The target is Doc, the bacterial death on curing toxin: MQVKWTEPAAKALERIQDYIAKDNPRAAFEVVQEIRLAVSRLEEYPKIGRRGRVIGTRELVTHSVSYIVPYRIQKQTIQILSIYHTSRKWPDTFE

The starting binder is a nanobody of 122 residues: DVQLVESGGGLVQPGGSLRLSCAASGFTFFVYALGWFRQAPGKEREFIGAINGFNDKTFYAVSEKGRFTISRDNSKNTLYLQMNSLRPEDTAVYYCAASSATRLREKDVDYWGQGTLVTVSS

Predicted starting complex, target first:
């Protein structure tokens, strides 16, 4: 099943990288790579993430870096909706 | 808004080398799958190779393996194609392509560059 990054999710990942890179560029690279690798597993295991807080979504938990990746399965496509740190307030809907 | 701009094309002698660049703007470069296609006059557009958006793994068309190398520099938002041992058959317009899908297939390309002409002739 193919994974596609929505622009909000891509921008969220960029903001995470930039935020961490201010103090530690190597850590920023490694966190981004961990998230990208976790997301890539959805191609083989689309339902590995738990049921999401927003109806019709699932959440991929990245325990090693403390980020959650909301996603949606639509037919043959997995849409990455956003990326949030575990301490952040969740939206009511995704675009 | 979104731009892919190829450069580095030109005239080169058989056996020579050329490095193409693709400068990207207007999207989040490092999450996209990126790659190169080419189109010779009167022929269909042909896949050359791609670099995976999530693990930087490269793939090449079987016929191009060993002569061409794809790389990228996320700090400059730039994709590269290093071409060695060039032949007259490599004469084509070369296109940069980007897709938000994790794999680059022609039908999944979201953005195309304008192309840069490579001519291999003595």
């Amino acid at each position: 099943m193919q994974v596609k990054w929505t622009e909000p999710a891509a921008k969220a990942l960029e903001r995470i990288q930039d935020y961490i890179a201010k103090d530690n560029p190597r850590a920023a690279f490694e966190v981004v790579q961990e998230i990208r690798l976790a997301v890539s597993r959805l191609e083989e295991y689309p339902k590995i993430g738990r049921r999401g807080r927003v109806i019709g979504t699932r959440e991929l938990v990245t325990h090693s870096v403390s980020y959650i990746v909301p996603y949606r399965i639509q037919k043959q496509t997995i849409q990455i909706l956003s990326i949030y740190h575990t301490s952040r307030k969740w939206p009511d809907t995704f675009e | 808004d979104v731009q892919l701009v190829e450069s580095g094309g030109g005239l080169v002698q058989p056996g020579g080398s050329l490095r193409l660049s693709c400068a990207a703007s207007g999207f989040t470069f490092f999450v996209y799958a990126l790659g190169w296609f080419r189109q010779a006059p009167g022929k269909e557009r042909e896949f050359i190779g791609a670099i995976n958006g999530f693990n930087d793994k490269t793939f090449y068309a079987v016929s191009e393996k060993g002569r061409f190398t794809i790389s990228r520099d996320n700090s400059k938002n730039t994709l590269y194609l290093q071409m060695n041992s060039l032949r007259p058959e490599d004469t084509a317009v070369y296109y940069c392509a980007a897709s938000s899908a994790t794999r680059l297939r022609e039908k999944d390309v979201d953005y195309w560059g304008q192309g840069t002409l490579v001519t291999v002739s003595s």

The site on Doc combines the N-terminal M1, a strand from Q2 to W5, and helical surfaces spanning E7 to Q17 and V32 to E43. Numbering runs sequentially along each chain, without an antibody scheme. All structures and binding effects here come from computation, not measurement.

Each trial is compared with the parent sequence, meaning the best design so far. The first parent is the starting nanobody, which has no reliably predicted position on Doc.

Would the T28D, R105Y variant be expected to bind Doc better or worse than the parent sequence?

Worse, by prediction. T28D puts a negative charge in CDR1, and R105Y trades a positive charge in CDR3 for an aromatic ring. Neither design can be placed confidently on Doc, so contacts cannot explain the decline. Both substitutions are dropped.

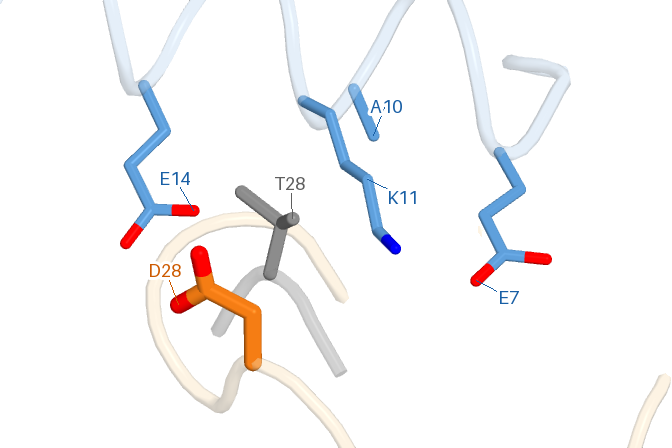
T28D is shown with Doc E7, A10, K11 and E14, with the old side chain gray, the new one orange and target residues blue. The close-ups each come from a single predicted structure, whose polar contacts are dashed; the text follows the consensus of the predictions, so the two can differ.

How would you describe the predicted impact of D56Y and A101L on binding?

Negligible, most likely. Both substitutions add bulk and nonpolar surface, in CDR2 and CDR3 respectively, but the nanobody still has no settled binding mode. The parent sequence stays as it is.

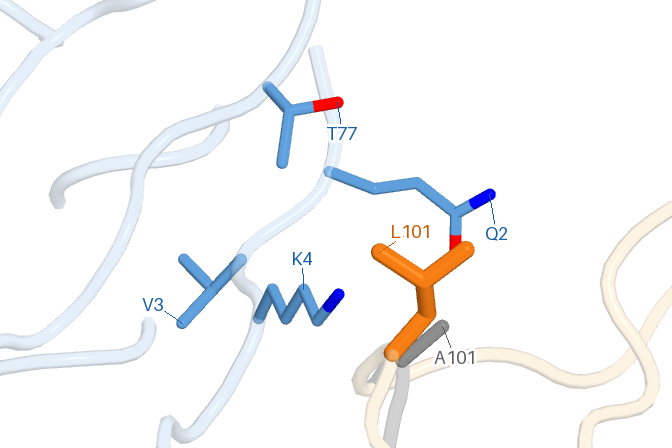
A101L is shown with Doc Q2, V3, K4 and T77.

What do T102S and E106Y do to the nanobody's modelled binding?

They enhance it, and a well-defined complex emerges. In CDR3, S102 pairs its backbone with that of Doc V3, as neighbouring strands do, and rests against that residue. Its hydroxyl also hydrogen bonds to the V3 backbone and to Doc E43. Y106 makes no lasting contact with the target. Serine, lacking threonine's methyl group, may fit the strand edge more easily, although the trial does not separate the two substitutions. Both are carried forward.

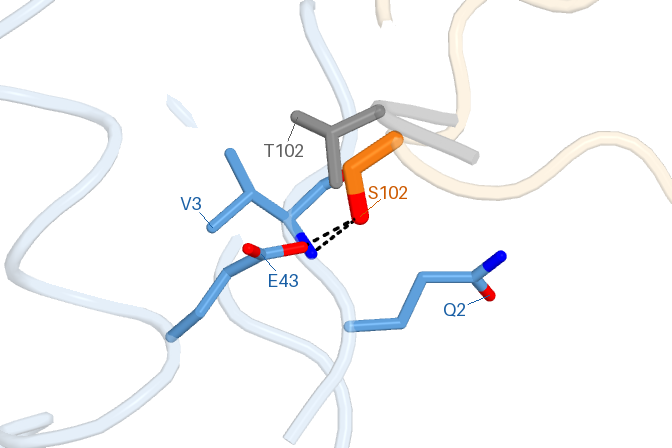
T102S is shown with Doc Q2, V3 and E43.

Is the V31K, R103N variant an improvement or a regression over the parent sequence?

A large predicted regression. In the parent, V31 of CDR1 lies against Doc W5 and A10, while R103 of CDR3 only grazes Doc M1, Q2 and E43. The variant loses its defined placement and is discarded. A long, charged lysine plausibly suits that nonpolar patch poorly, though R103N may contribute.

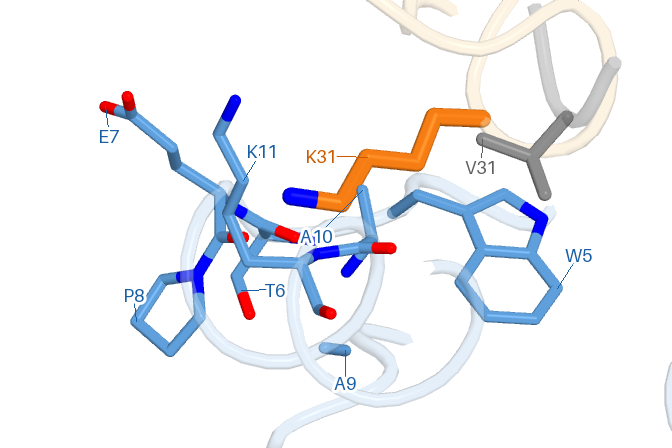
V31K, laid onto the parent's pose, is shown with Doc residues W5 through K11.

Would S100R be a gain or a loss for predicted binding?

Neither one. S100 in CDR3 touches Doc K4 and forms a backbone-to-backbone hydrogen bond with Doc W5. Arginine keeps that pairing, bonds to the W5 backbone through its side chain, and leans on Doc W5 and E7 instead of K4. The new contacts bring no net benefit, so S100 stays.

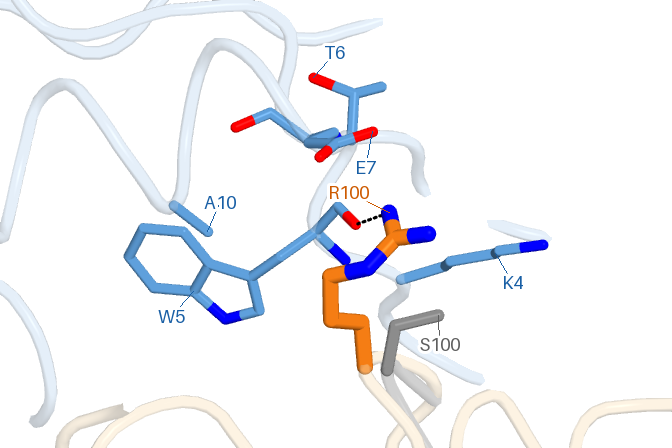
S100R is shown with Doc K4, W5, T6, E7 and A10.

Would the S100F variant be expected to bind better or worse than the parent sequence?

Far worse, in the model. Serine's backbone pairing with Doc W5 and its contact with K4 give way to an uncertain complex. Since arginine is tolerated, size alone is an unlikely cause. A rigid ring may be unable to bend clear of the paired backbones as arginine can. The substitution is rejected.

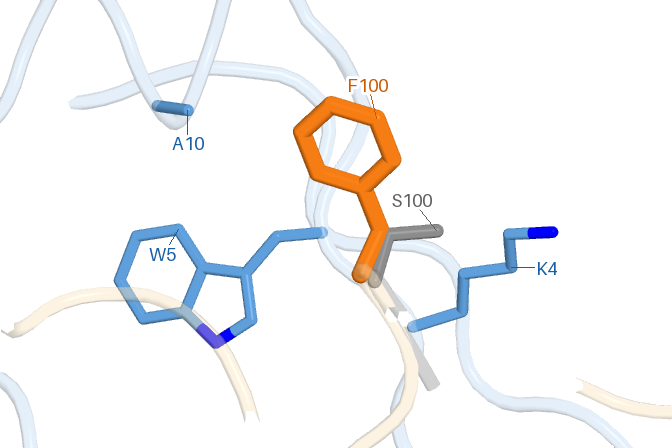
S100F is shown with Doc K4, W5 and A10.

What is the likely impact of F54W with R105Y?

Negative, by prediction. F54 in CDR2 nestles among Doc V3, V39, S40 and E43, and its backbone hydrogen bonds to Doc R36. The nanobody's R105 only brushes Doc Q2. The variant has no dependable placement, perhaps because tryptophan is too large for the space between strand and helix. However, R105Y also figures in the first trial's decline. Neither is kept.

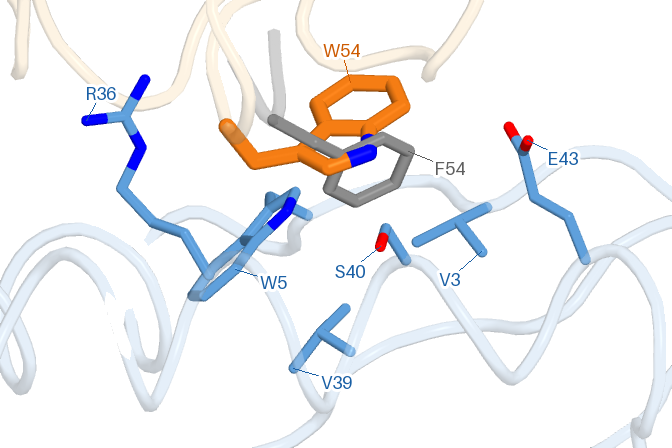
F54W is shown with Doc V3, W5, R36, V39, S40 and E43.

What do T28R and S100W do to modelled binding?

They impair it severely, leaving no clear binding mode. The parent's T28 sits against Doc A10 and hydrogen bonds to Doc E14, while its S100 pairs with the target strand. Arginine might seem a natural partner for E14, but its effect cannot be read apart from that of tryptophan, which may repeat phenylalanine's difficulty at position 100. Both are dropped.

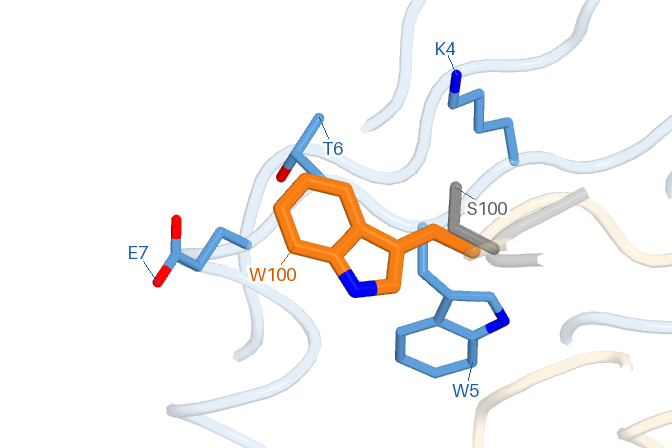
S100W is shown with Doc K4, W5, T6 and E7.

Is S100K with R103Y an improvement or a regression?

A large regression in predicted binding, so the parent stands. With no reliable complex, neither the pairing of S100 with Doc W5 nor the light contacts of R103 near Doc's N terminus can be traced in the variant. The tolerance of S100R casts suspicion on R103Y, but lysine lacks arginine's broad hydrogen-bonding group and could also be responsible.

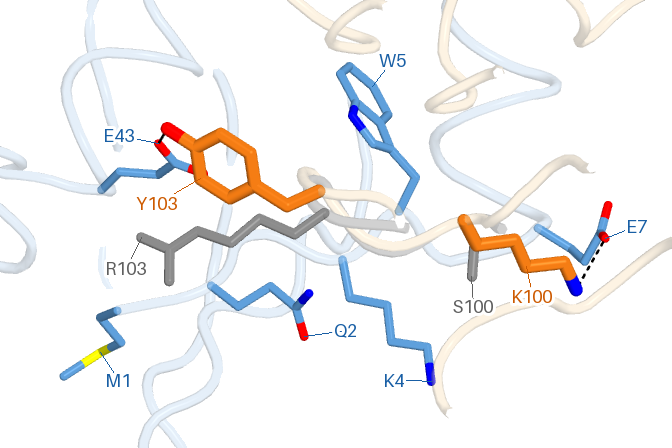
S100K and R103Y are shown with Doc M1, Q2, K4, W5, E7 and E43.

Would A33S be a gain or a loss?

A large gain in predicted binding, and it joins the parent sequence. Neither alanine nor serine at this CDR1 position makes steady contact with Doc, but nearby residues shift. The nanobody's T28 now presses against Doc E14, and its V31 reaches Doc L13 and forms a backbone hydrogen bond to Doc W5. Its F30 loses a backbone bond to Doc R36. Serine probably acts indirectly, by adjusting the shape of the loop.

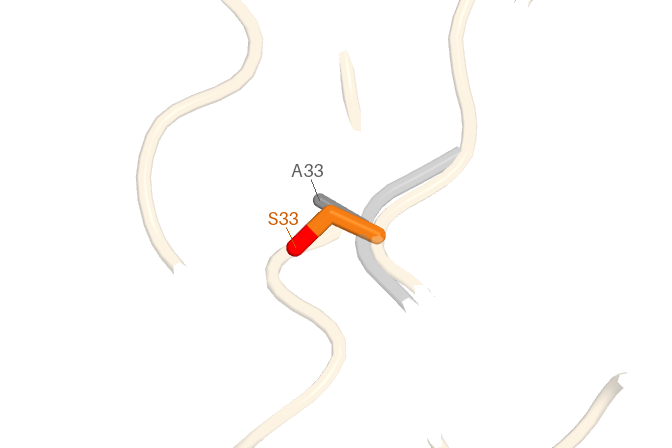
A33S is shown with no Doc residue close enough to be drawn.

Would the Y32G, F54W variant be expected to bind better or worse than this parent?

Far worse, by prediction. Y32 in CDR1 only skims Doc E7, whereas the nanobody's F54 now lies against Doc V3, K4, W5, V39 and S40. The variant cannot be placed with confidence and is set aside. Glycine may loosen CDR1, tryptophan may crowd the interface, or both.

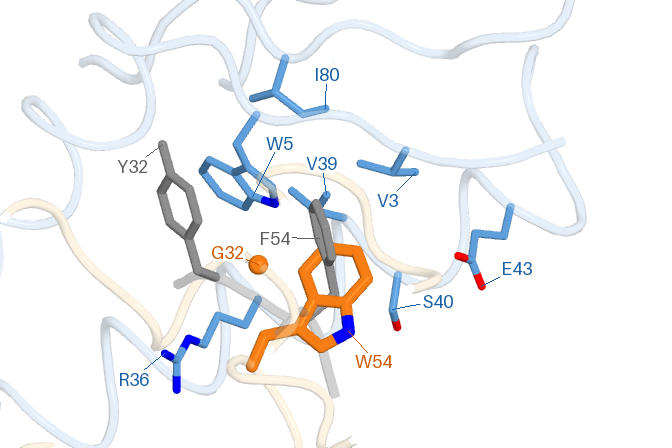
F54W and Y32G are shown with Doc V3, W5, R36, V39, S40, E43 and I80.

How would you describe the impact of V31A and F54T?

Strongly negative for computed binding. The nanobody's A31 still touches Doc W5 but loses the hydrogen bond to it, along with valine's reach to A10 and L13. Its T54 keeps Doc V39 and S40 but lets go of the strand. Packing also disappears between T28 and Doc E14 and between S100 and Doc W5. New hydrogen bonds, from the F30 backbone to Doc R36 and from N52 to Doc E43, apparently cannot compensate. Neither substitution is retained.

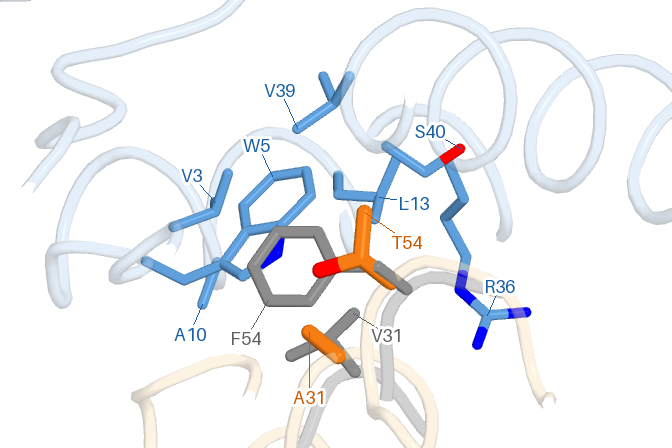
F54T and V31A are shown with Doc V3, W5, A10, L13, R36, V39 and S40.

What do F54W and R103K do to predicted binding?

They impair it greatly. In the parent, F54 spans Doc's strand and helix, and R103 now rests on Doc Q2 and forms a salt bridge with Doc E43. Although lysine preserves the charge, the variant has no settled position and is dropped. Every variant carrying F54W fares badly, which suggests crowding, but that substitution is never tested alone.

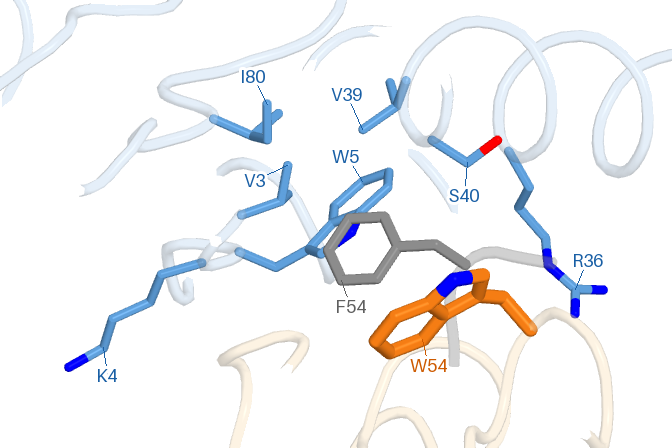
F54W is shown with Doc V3, K4, W5, R36, V39, S40 and I80.

Is the F30Y, D56H variant an improvement or a regression?

A large predicted regression. F30 in CDR1 lies across Doc L13, E14, Q17 and V32. Tyrosine adds a hydrogen bond to Q17 but loses L13 and E14, and T28 also stops pressing on Doc E14. In CDR2, H56 touches and hydrogen bonds to Doc R36, but aspartate's salt bridge is gone. Reduced packing and lost charge pairing are both plausible causes, even though the nanobody's R72 no longer sits near the like-charged R36. The parent is unchanged.

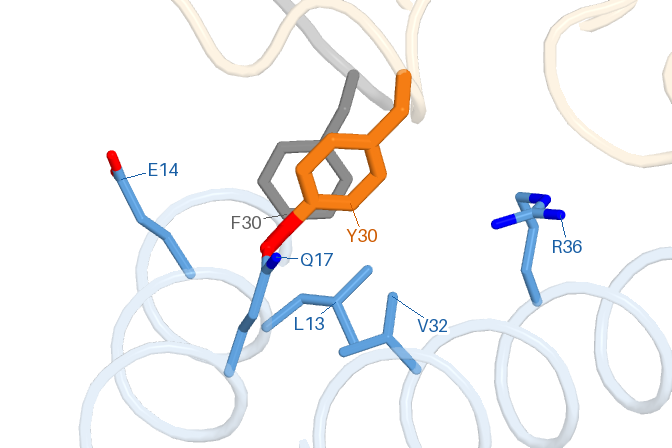
F30Y is shown with Doc L13, E14, Q17, V32 and R36.

Would L34M with F54N be a gain or a loss?

A gain in predicted binding, and both are carried forward. Position 34 in CDR1 has no steady contact with Doc before or after. N54 gives up most of phenylalanine's packing, keeping Doc S40, and hydrogen bonds to Doc W5. Nearby, N52 bonds to Doc E43, N55 settles against Doc S40, and the F30 backbone bonds to Doc R36. Meanwhile, T28 loses its packing against Doc E14, and V31 loses Doc L13 and its bond to W5. A polar network seems able to replace the ring, although M34 may help from within the fold.

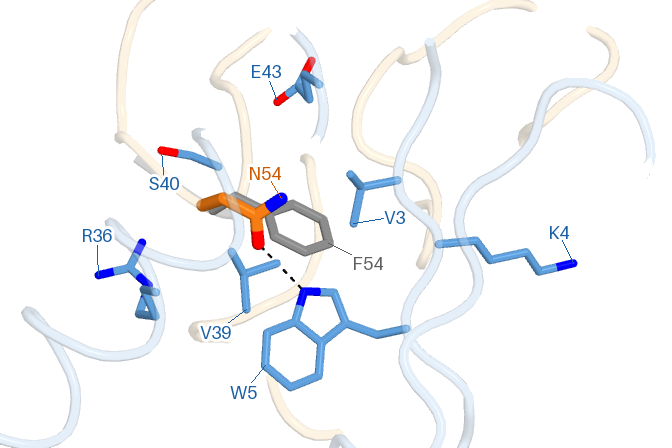
F54N is shown with Doc V3, K4, W5, R36, V39, S40 and E43.

Would the N55Y, D108H variant be expected to bind better or worse than the parent sequence?

Far worse, in the model. Where N55 sits against Doc S40, tyrosine makes only glancing contact with Doc Q33, R36 and S40. In CDR3, histidine loses the hydrogen bond from D108 to Doc Q2. The bond to Doc E43 also passes from N52 to N54, suggesting that CDR2 shifts. Either larger side chain could be at fault, and neither is kept.

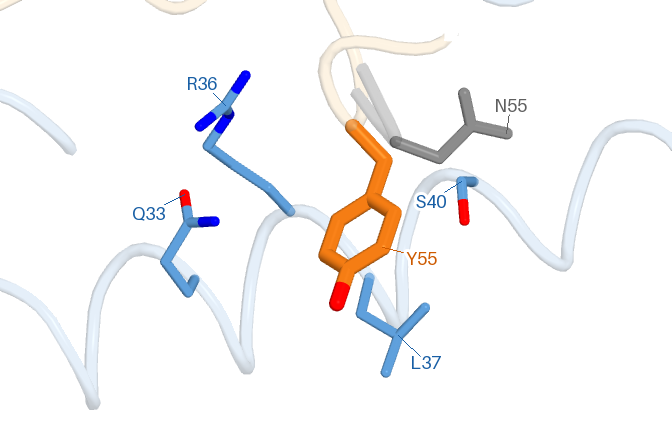
N55Y is shown with Doc Q33, R36, L37 and S40.

The best design overall carries A33S, L34M, F54N, T102S and E106Y, and is predicted to bind far better than the start, with a confidently modelled interface. Its sequence is: DVQLVESGGGLVQPGGSLRLSCAASGFTFFVYSMGWFRQAPGKEREFIGAINGNNDKTFYAVSEKGRFTISRDNSKNTLYLQMNSLRPEDTAVYYCAASSASRLRYKDVDYWGQGTLVTVSS

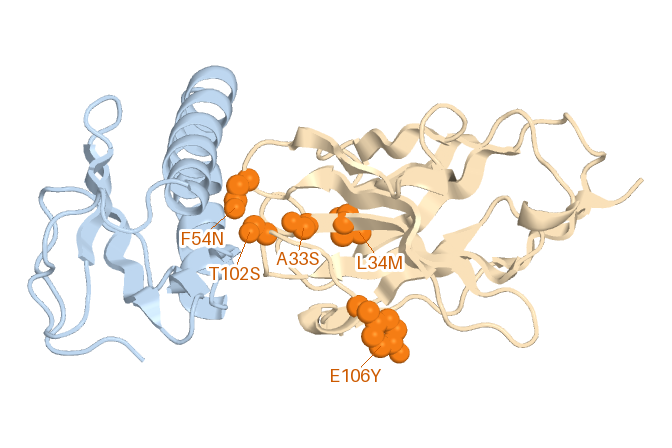
The whole final complex is shown with Doc pale blue, the nanobody pale orange and the side chains that differ from the start as orange spheres.

The predictions favor a binder that pairs CDR3 with Doc's N-terminal strand, backbone to backbone, through S100 at Doc W5 and S102 at Doc V3. A small hydroxyl side chain suits position 102, where it also reaches Doc E43, and position 100 accepts serine or arginine. The binder's A101, R103 and D108 gather around Doc Q2.

On the helices, the predictions favor nonpolar side chains in CDR1, with F30 against Doc L13 and V32 and V31 against Doc W5 and A10, flanked by T28 bonding to Doc E14. In CDR2 they favor compact polar residues: N52 at Doc E43, N54 at Doc W5, N55 at Doc S40, and the G53 backbone and acidic D56 at Doc R36. Serine at binder position 33 gives the only gain traced to a single substitution, despite making no steady contact.

The clearest thing to avoid is an aromatic ring at binder position 100. Tryptophan at 54, lysine or alanine at 31, and replacements for R103 are also disfavored, as are the pairs F30Y with D56H and N55Y with D108H, although the evidence for all of these comes from combined substitutions.